# Nanobody swaps against a Chloroflexota ester cyclase

The target is an ester cyclase from Chloroflexota.

Target sequence: MSVEQNKTIVRRYLEEAVSKGSMSAIETYVSRDIVFTSPYTPQPINGIEGFKQMIGMLHTAFPDLKIHEEDALCEGNTVATRWFATGTHQGDFMGHKPSGRHFKISGQSIYRIKDGKIVEGWVNDDSLGMLQQLGIIPMSS

Starting nanobody, numbered sequentially along the chain: QVQLQESGGGLVQPGGSLRLSCAASGTGTMSKYVGWYRQAPGKERELVASILLLDITVYAESVEGRFTISRDNVKNTLYLQMNSLKPEDTAMYYCRDLFYLSWGQGTQVTVSS

The predicted pose of the binder on its target:
């Protein structure tokens, strides 16, 4: 697949699978054998069902979660993205009741594409800042 | 799904201490995202301590400074050290895996003179 096709797959994945939380979009863009590393999982996820569980957890807590893609680079089958995420704490998040607070955090991801699907992913973001903005931990004084 | 088992509850006088333990029963393994809840009679179950991403620990205001959550990664065992216990701490205490959303069966803590 071309560089532009790979970038488009990642853009659609971020919009439909992650931001909209669409289970059918996950089936479209994510490999059944995905290996996925994220701050929101206790260890790398193996397989699409664990990936669906992670997305479901995030959308329970933040039904308006949105990933705003800023940059994308592609070499071969590897796409790197820079983005920020927004959401409102409207449901349970890791045992913490909804606060109604809004967050905005930056993040970066690397994805490996094969046969039009994401087969590996690595996410890092400002999850510390998110916990502070949600009031789960105190802001730096 | 992992099954969780608490231990270490009991009867203690005000000002006393207890240490609760939680381990996976059978062959399952707890995730690193874990918490302790408690439920007093007639009240809702409440989160009192948790370990979240980045190994950040979070405490309810009512127990902060008195309770300490910790994990032994070799034994894969979750602990709650409870110091300076008060009658208000009387409750059934439960451990929970915050990623897989599984619960323990509970252990009773009773604080009375």

All structures here are computer models, and every effect on binding is predicted from them rather than measured.

## The target's Pro42 and Met94 loops

The first mutant is S31T/Y33L/L52P. In the binder's CDR1, Ser31 rests on target Pro42, while Tyr33 packs against Thr41, Pro42 and Met94 and hydrogen-bonds to the backbone of Pro39 and Thr41. In CDR2, Leu52 touches target Met94 and His96. Introducing these swaps leaves predicted affinity about the same, and the starting design remains the template. Thr31 keeps Pro42, Leu33 keeps Pro42 and Met94, and Pro52 keeps Met94. The tyrosine's hydrogen bonds vanish, so they appear dispensable in this combination.

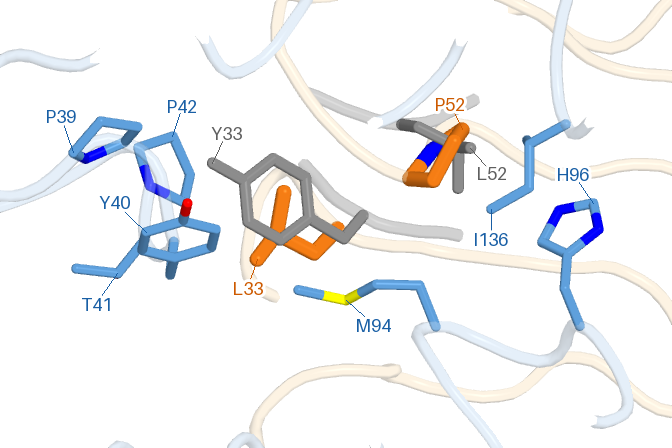
Y33L and L52P near target Pro39 to Pro42, Met94 and His96, with old side chains gray, new ones orange and target residues blue. Throughout, dashed lines are the polar contacts of just the one model drawn; the discussion ignores those that don't recur across predictions.

Y33W/F99L changes Tyr33 along with CDR3's Phe99, which lies on target Thr41 and Pro42 and makes a backbone hydrogen bond to target Gln53. The predicted outcome is a large loss of binding. Trp33 adds target Tyr40 and Met57 but lacks the tyrosine's hydrogen bonds, and Leu99 retains only Pro42. A bigger ring at 33 may crowd the site, or leucine may be too small to replace Phe99.

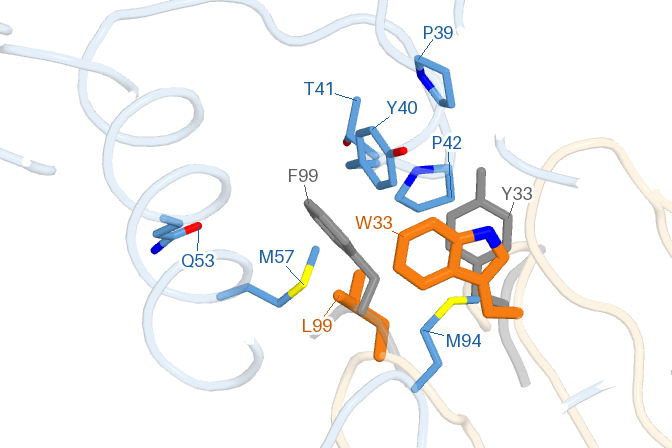
Y33W and F99L beside target Pro39 to Pro42, Gln53, Met57 and Met94.

K32R/Y33F/L53W alters Tyr33, its neighbor Lys32, which touches target Pro42, and CDR2's Leu53, which touches target Met94, Ser127 and Leu131. The predicted affinity exceeds the template's, and this mutant becomes the template. Arg32 stays on Pro42, and Phe33 gives up the hydroxyl's hydrogen bonds while adding target Tyr40. Trp53 extends to Tyr40 and Phe93 and hydrogen-bonds to Ser127, including its backbone. Fuller coverage of this greasy surface plausibly outweighs the contacts lost at binder Leu54, Ile56 and Val58, though no single swap can take the credit.

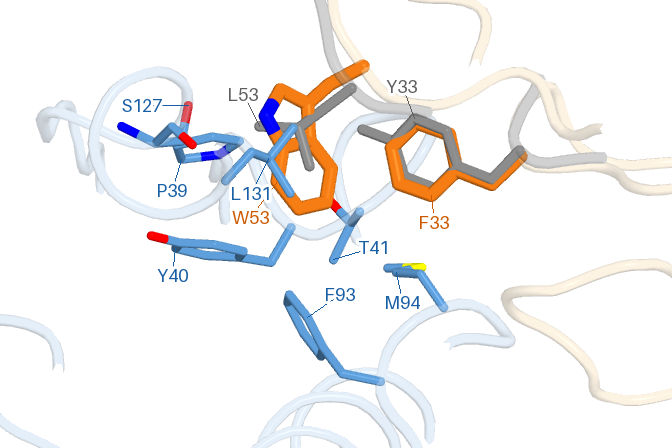
L53W and Y33F among target Tyr40, Thr41, Phe93, Met94, Ser127 and Leu131.

F33H/L52F replaces Phe33, now on target Tyr40, Thr41, Pro42 and Met94, and Leu52, now on Met94 and Leu131. As a result, predicted affinity falls sharply. The mutant cannot be placed reliably on the target, so there are no contacts to read. Histidine may be too polar for its surroundings, or phenylalanine too bulky beside Trp53.

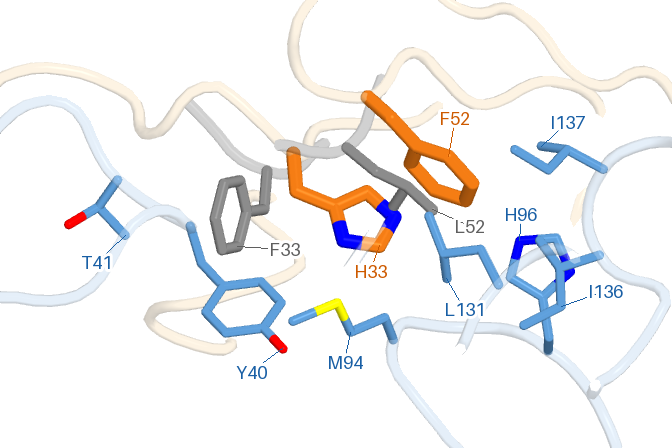
F33H and L52F with target Tyr40, Thr41, Met94, His96 and Leu131.

F33Y/W53I/L101Q restores the hydroxyl at 33, removes the Trp53 ring from target Tyr40, Phe93, Met94, Ser127 and Leu131, and changes CDR3's Leu101, which has no stable target contact. Introducing the trio greatly lowers predicted affinity. Tyr33 regains its backbone hydrogen bonds, Ile53 loses Phe93 and the hydrogen bonding to Ser127, and Gln101 stays clear of the target. The loss may reflect thinner packing around Phe93, but the contacts do not readily explain its size.

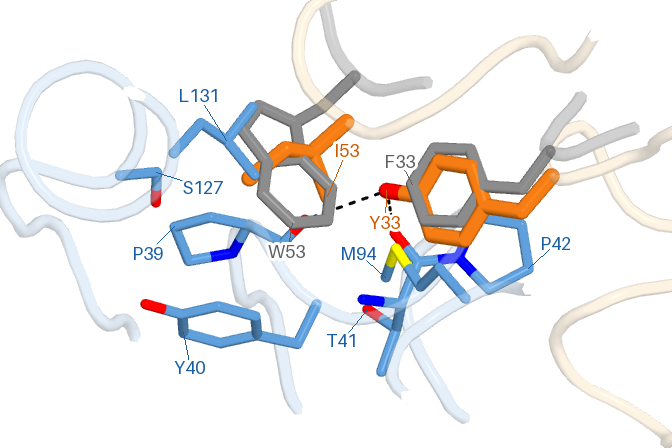
W53I and F33Y near target Pro39 to Pro42, Met94, Ser127 and Leu131.

F33L/W53L/F99G removes the rings of Phe33 and Trp53, which share target Tyr40 and Met94, and of Phe99, which covers Thr41, Pro42 and Met57. The computed outcome is a severe loss of binding. No dependable binding arrangement emerges. Stripping so much nonpolar surface probably leaves too little to seat the binder, and glycine may also loosen CDR3.

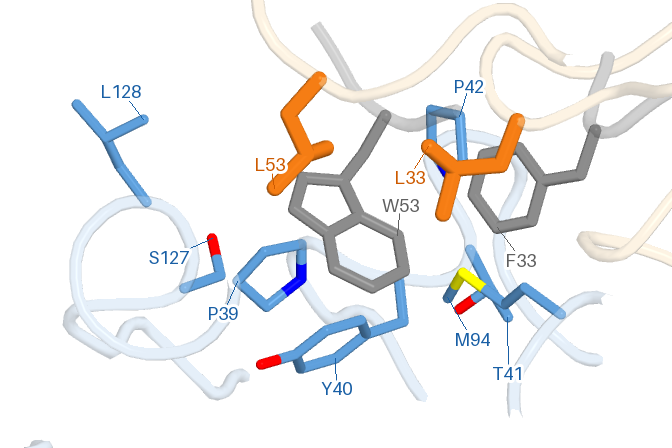
W53L and F33L with target Pro39 to Pro42, Met94, Ser127 and Leu128.

## The CDR2 flank and the edge of CDR3

I56L/V58D changes Ile56, which only grazes target Leu128, Leu131 and Ile137, and Val58, which packs against Ile136. The predicted affinity trails the template's by a wide margin. Leu56 is as loosely engaged as before, Asp58 lies against target His96 instead of Ile136, and binder Trp53 loses its hydrogen bond to the Ser127 backbone. The likelier culprit is the aspartate, whose charge is costly to shield from water beside a nonpolar patch.

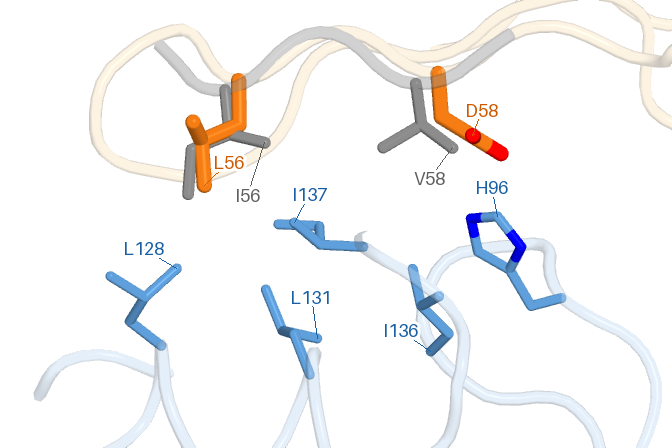
V58D and I56L beside target His96, Leu128, Leu131, Ile136 and Ile137.

F33I/V58I/Y100Q swaps Phe33 on the target's Pro42 loop, Val58 on Ile136, and CDR3's Tyr100, which brushes target Gln43 and Gln53. Predicted affinity drops steeply as a result. Ile33 holds only Pro42 and Met94, Ile58 meets His96 and Ile137, and Gln100 remains marginal. Binder Trp53 again loses its bond to the Ser127 backbone. The reduced reach at 33 may matter, although leucine kept the same partners in the first mutant without an evident penalty.

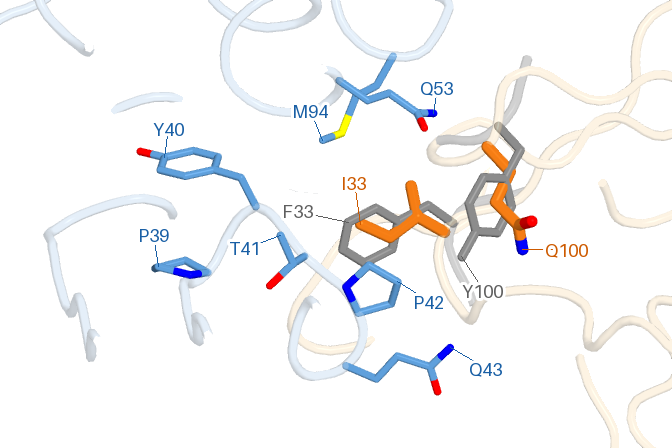
F33I and Y100Q near target Pro39 to Gln43, Gln53 and Met94.

## Between Pro42 and the target's helices

R32G/W53L/F99M changes Arg32 on target Pro42, Trp53 on the patch around Phe93 and Ser127, and Phe99 between Pro42 and target Gln53. Introducing these swaps lowers predicted affinity considerably. Gly32 scarcely reaches Pro42, and binder Ser31 loses it too. Leu53 gains target Pro39 but gives up Phe93 and the hydrogen bonds, while Met99 touches only target Met54. The weakened hold on Pro42 is a plausible cause.

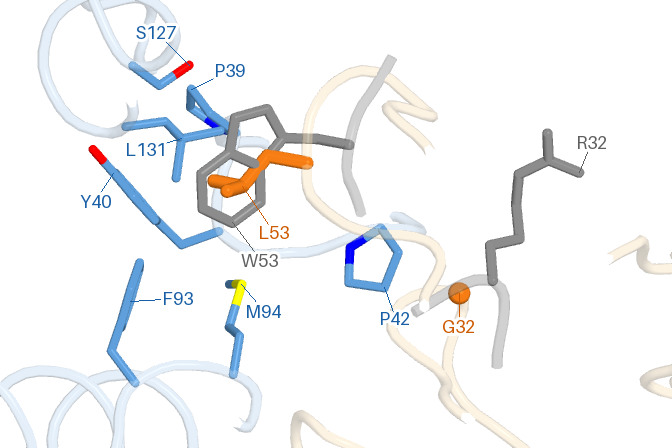
W53L and R32G with target Pro39, Tyr40, Pro42, Phe93, Met94 and Ser127.

R32K/L52I makes conservative changes to Arg32, on target Pro42, and Leu52, on Met94 and Leu131. The predicted outcome is no real change in binding, and the template stays. Lys32 makes only glancing contact with Pro42, and Ile52 keeps the leucine's partners. This hints that arginine was not the main source of the earlier gain.

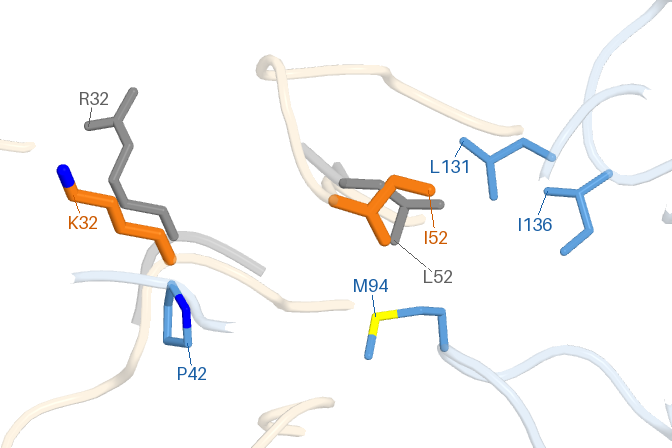
L52I and R32K beside target Pro42, Met94, Leu131 and Ile136.

R32F/W53L/L98F replaces Arg32 on target Pro42, Trp53 on the Phe93 patch, and CDR3's Leu98 on Met94. The expected affinity falls short of the template's. Phe32 spreads over target Pro39 to Pro42 and forms a backbone-to-backbone hydrogen bond with Tyr40, while Phe98 adds Gly95. However, binder Phe33 loses Thr41 and Pro42, and Leu53 touches only Ser127, Leu128 and Leu131. The new ring at 32 seems to displace existing contacts as it makes its own.

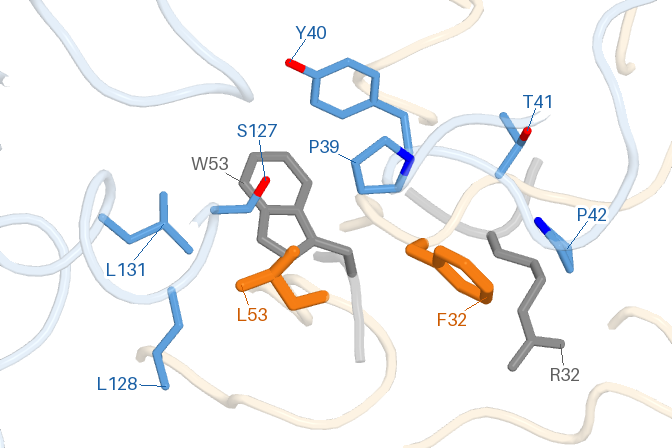
W53L and R32F near target Pro39 to Pro42, Ser127, Leu128 and Leu131.

S31K/F33L/W53F alters Ser31 on target Pro42, Phe33 on Tyr40 to Pro42 and Met94, and Trp53 at Phe93 and Ser127. As a result, modelled affinity decreases. Lys31 moves to target Gln43, and Leu33 keeps only Met94. Phe53 preserves the tryptophan's packing but not its hydrogen bonds, and binder Glu44 loses a salt bridge to target Lys97. CDR1's retreat from Pro42 may again contribute.

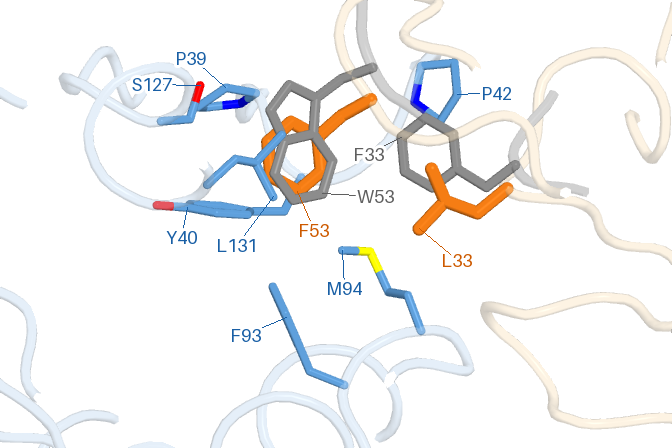
W53F and F33L among target Pro39, Tyr40, Pro42, Phe93, Met94 and Ser127.

R32F/L98T/F99K changes Arg32 on target Pro42, Leu98 on Met94, and Phe99 on Thr41, Pro42 and Met57. Introducing them sharply reduces predicted affinity. The modelled complex is too uncertain to interpret. Polar threonine and charged lysine are probably poor partners for the methionines and proline facing CDR3.

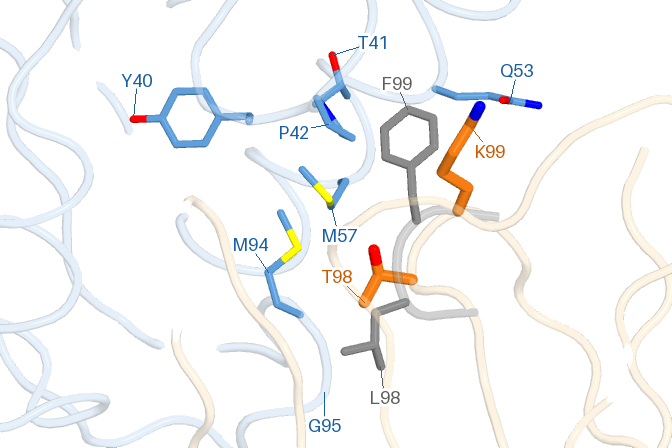
F99K and L98T with target Tyr40 to Pro42, Gln53, Met57, Met94 and Gly95.

F99R/Y100G replaces the same Phe99, with its backbone bond to target Gln53, and the lightly engaged Tyr100. The predicted outcome is a heavy loss of binding. Arg99 lies along target Met57 and Met94, without Thr41, Pro42 or the hydrogen bond. Gly100 makes no lasting contact, and binder Ser31 comes off Pro42. Every mutant lacking Phe99 has fared much worse, which suggests its ring anchors this side, though it was never swapped alone.

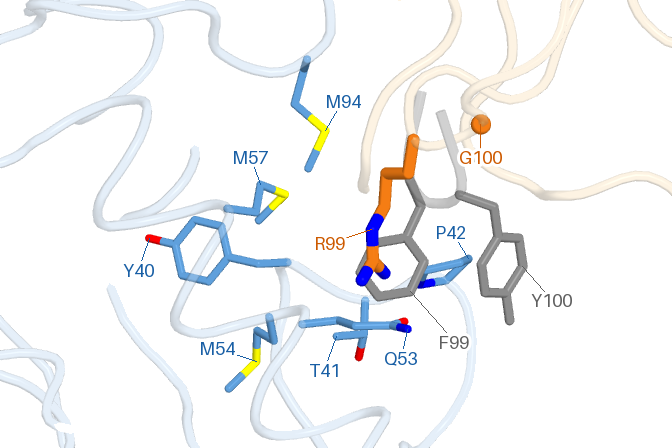
F99R and Y100G near target Tyr40 to Pro42, Gln53, Met54, Met57 and Met94.

## CDR2 from Met94 to Leu128

L52M/W53I changes Leu52, on target Met94 and Leu131, and Trp53, with its broad packing and hydrogen bonds to Ser127. The predicted affinity surpasses the template's, and this mutant is carried forward. Flexible Met52 reaches target Phe93, Met94, His96 and Ile136, while Ile53 keeps Tyr40, Met94 and Leu131. Binder Leu54, Ile56 and Val58 regain Leu128, Ile137 and His96, respectively, although Phe99 loses Met57. Methionine may supply the Phe93 contact missing from the earlier W53I mutant, but that one also carried F33Y/L101Q, so the comparison is imperfect.

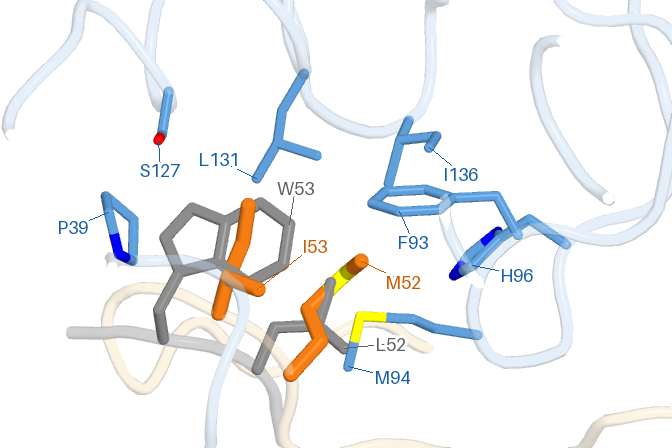
W53I and L52M among target Phe93, Met94, His96, Ser127, Leu131 and Ile136.

L54Y/V58L enlarges binder Leu54, on target Ser127 and Leu128, and Val58, on His96. Predicted affinity declines as a result. Tyr54 keeps Leu128 and hydrogen-bonds to Ser127, but Leu58 only skims His96, Ile136 and Ile137. Binder Met52 loses Phe93 and Ile136, and Ile53 loses Leu131. Extra bulk may lift CDR2 from its seat, costing more than the hydrogen bond returns.

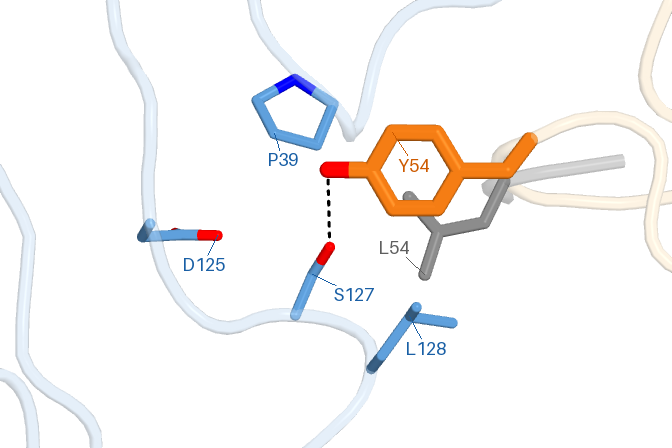
L54Y beside target Pro39, Asp125, Ser127 and Leu128.

S50N/L54F/L98E changes CDR2's Ser50, which just brushes target His96, along with Leu54 on Ser127 and Leu128, and Leu98 on Met94. Introducing these swaps lowers predicted affinity. Asn50 hydrogen-bonds to the Met94 backbone, but Phe54 makes only faint contacts, and Glu98 sets a charge against Met94. Binder Leu47 also loses Gly95, and Phe99 loses Ile45. Either the poorly seated ring or the charge could be responsible.

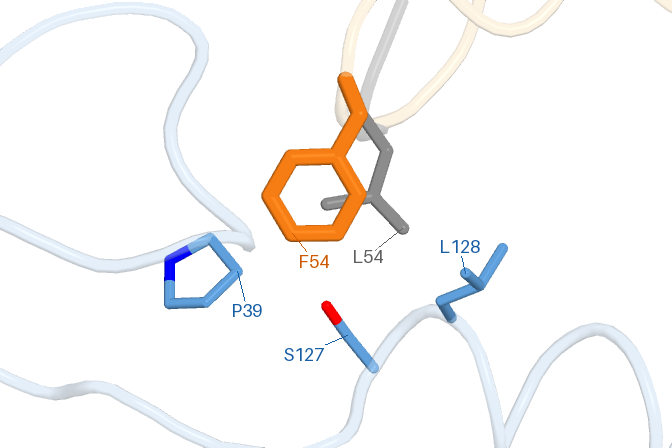
L54F with target Pro39, Ser127 and Leu128.

## What the target wants

The best design is the starting nanobody with K32R/Y33F/L52M/L53I, and it is predicted to bind far better than the start, with a confidently modelled interface.

Final sequence: QVQLQESGGGLVQPGGSLRLSCAASGTGTMSRFVGWYRQAPGKERELVASIMILDITVYAESVEGRFTISRDNVKNTLYLQMNSLKPEDTAMYYCRDLFYLSWGQGTQVTVSS

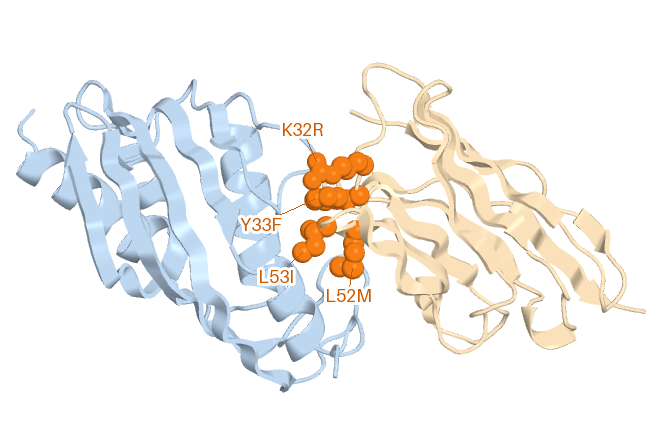
The final complex, with the target pale blue, the binder pale orange and side chains that differ from the start as orange spheres.

The predictions favor a mostly nonpolar face that grips the target's Pro42 loop and surrounds its Met94. Phenylalanine is preferred at binder 33, covering target Tyr40 to Pro42 and Met94, and at binder 99, spanning Thr41, Pro42, Ile45, Gln53 and Met54. Binder Ser31 and Arg32 complete the hold on Pro42, though lysine appears tolerable at 32.

In CDR2, positions 52 and 53 are best chosen as a hydrophobic pair that covers target Phe93, Met94 and Leu131. Leucine with tryptophan does well, and methionine with isoleucine does better. Moderate aliphatic side chains are favored at binder 54, 56, 58 and 98, facing target Leu128, Ile137, His96 and Met94. In the framework, Leu47 packs against target Gly95 and His96, and Glu44 pairs with Lys97.

The predictions discourage replacing Phe99, placing charges at 58 or 98, putting rings at 54, and trading packing for extra hydrogen bonds. Every mutant combined several swaps, so these preferences for individual positions remain inferences.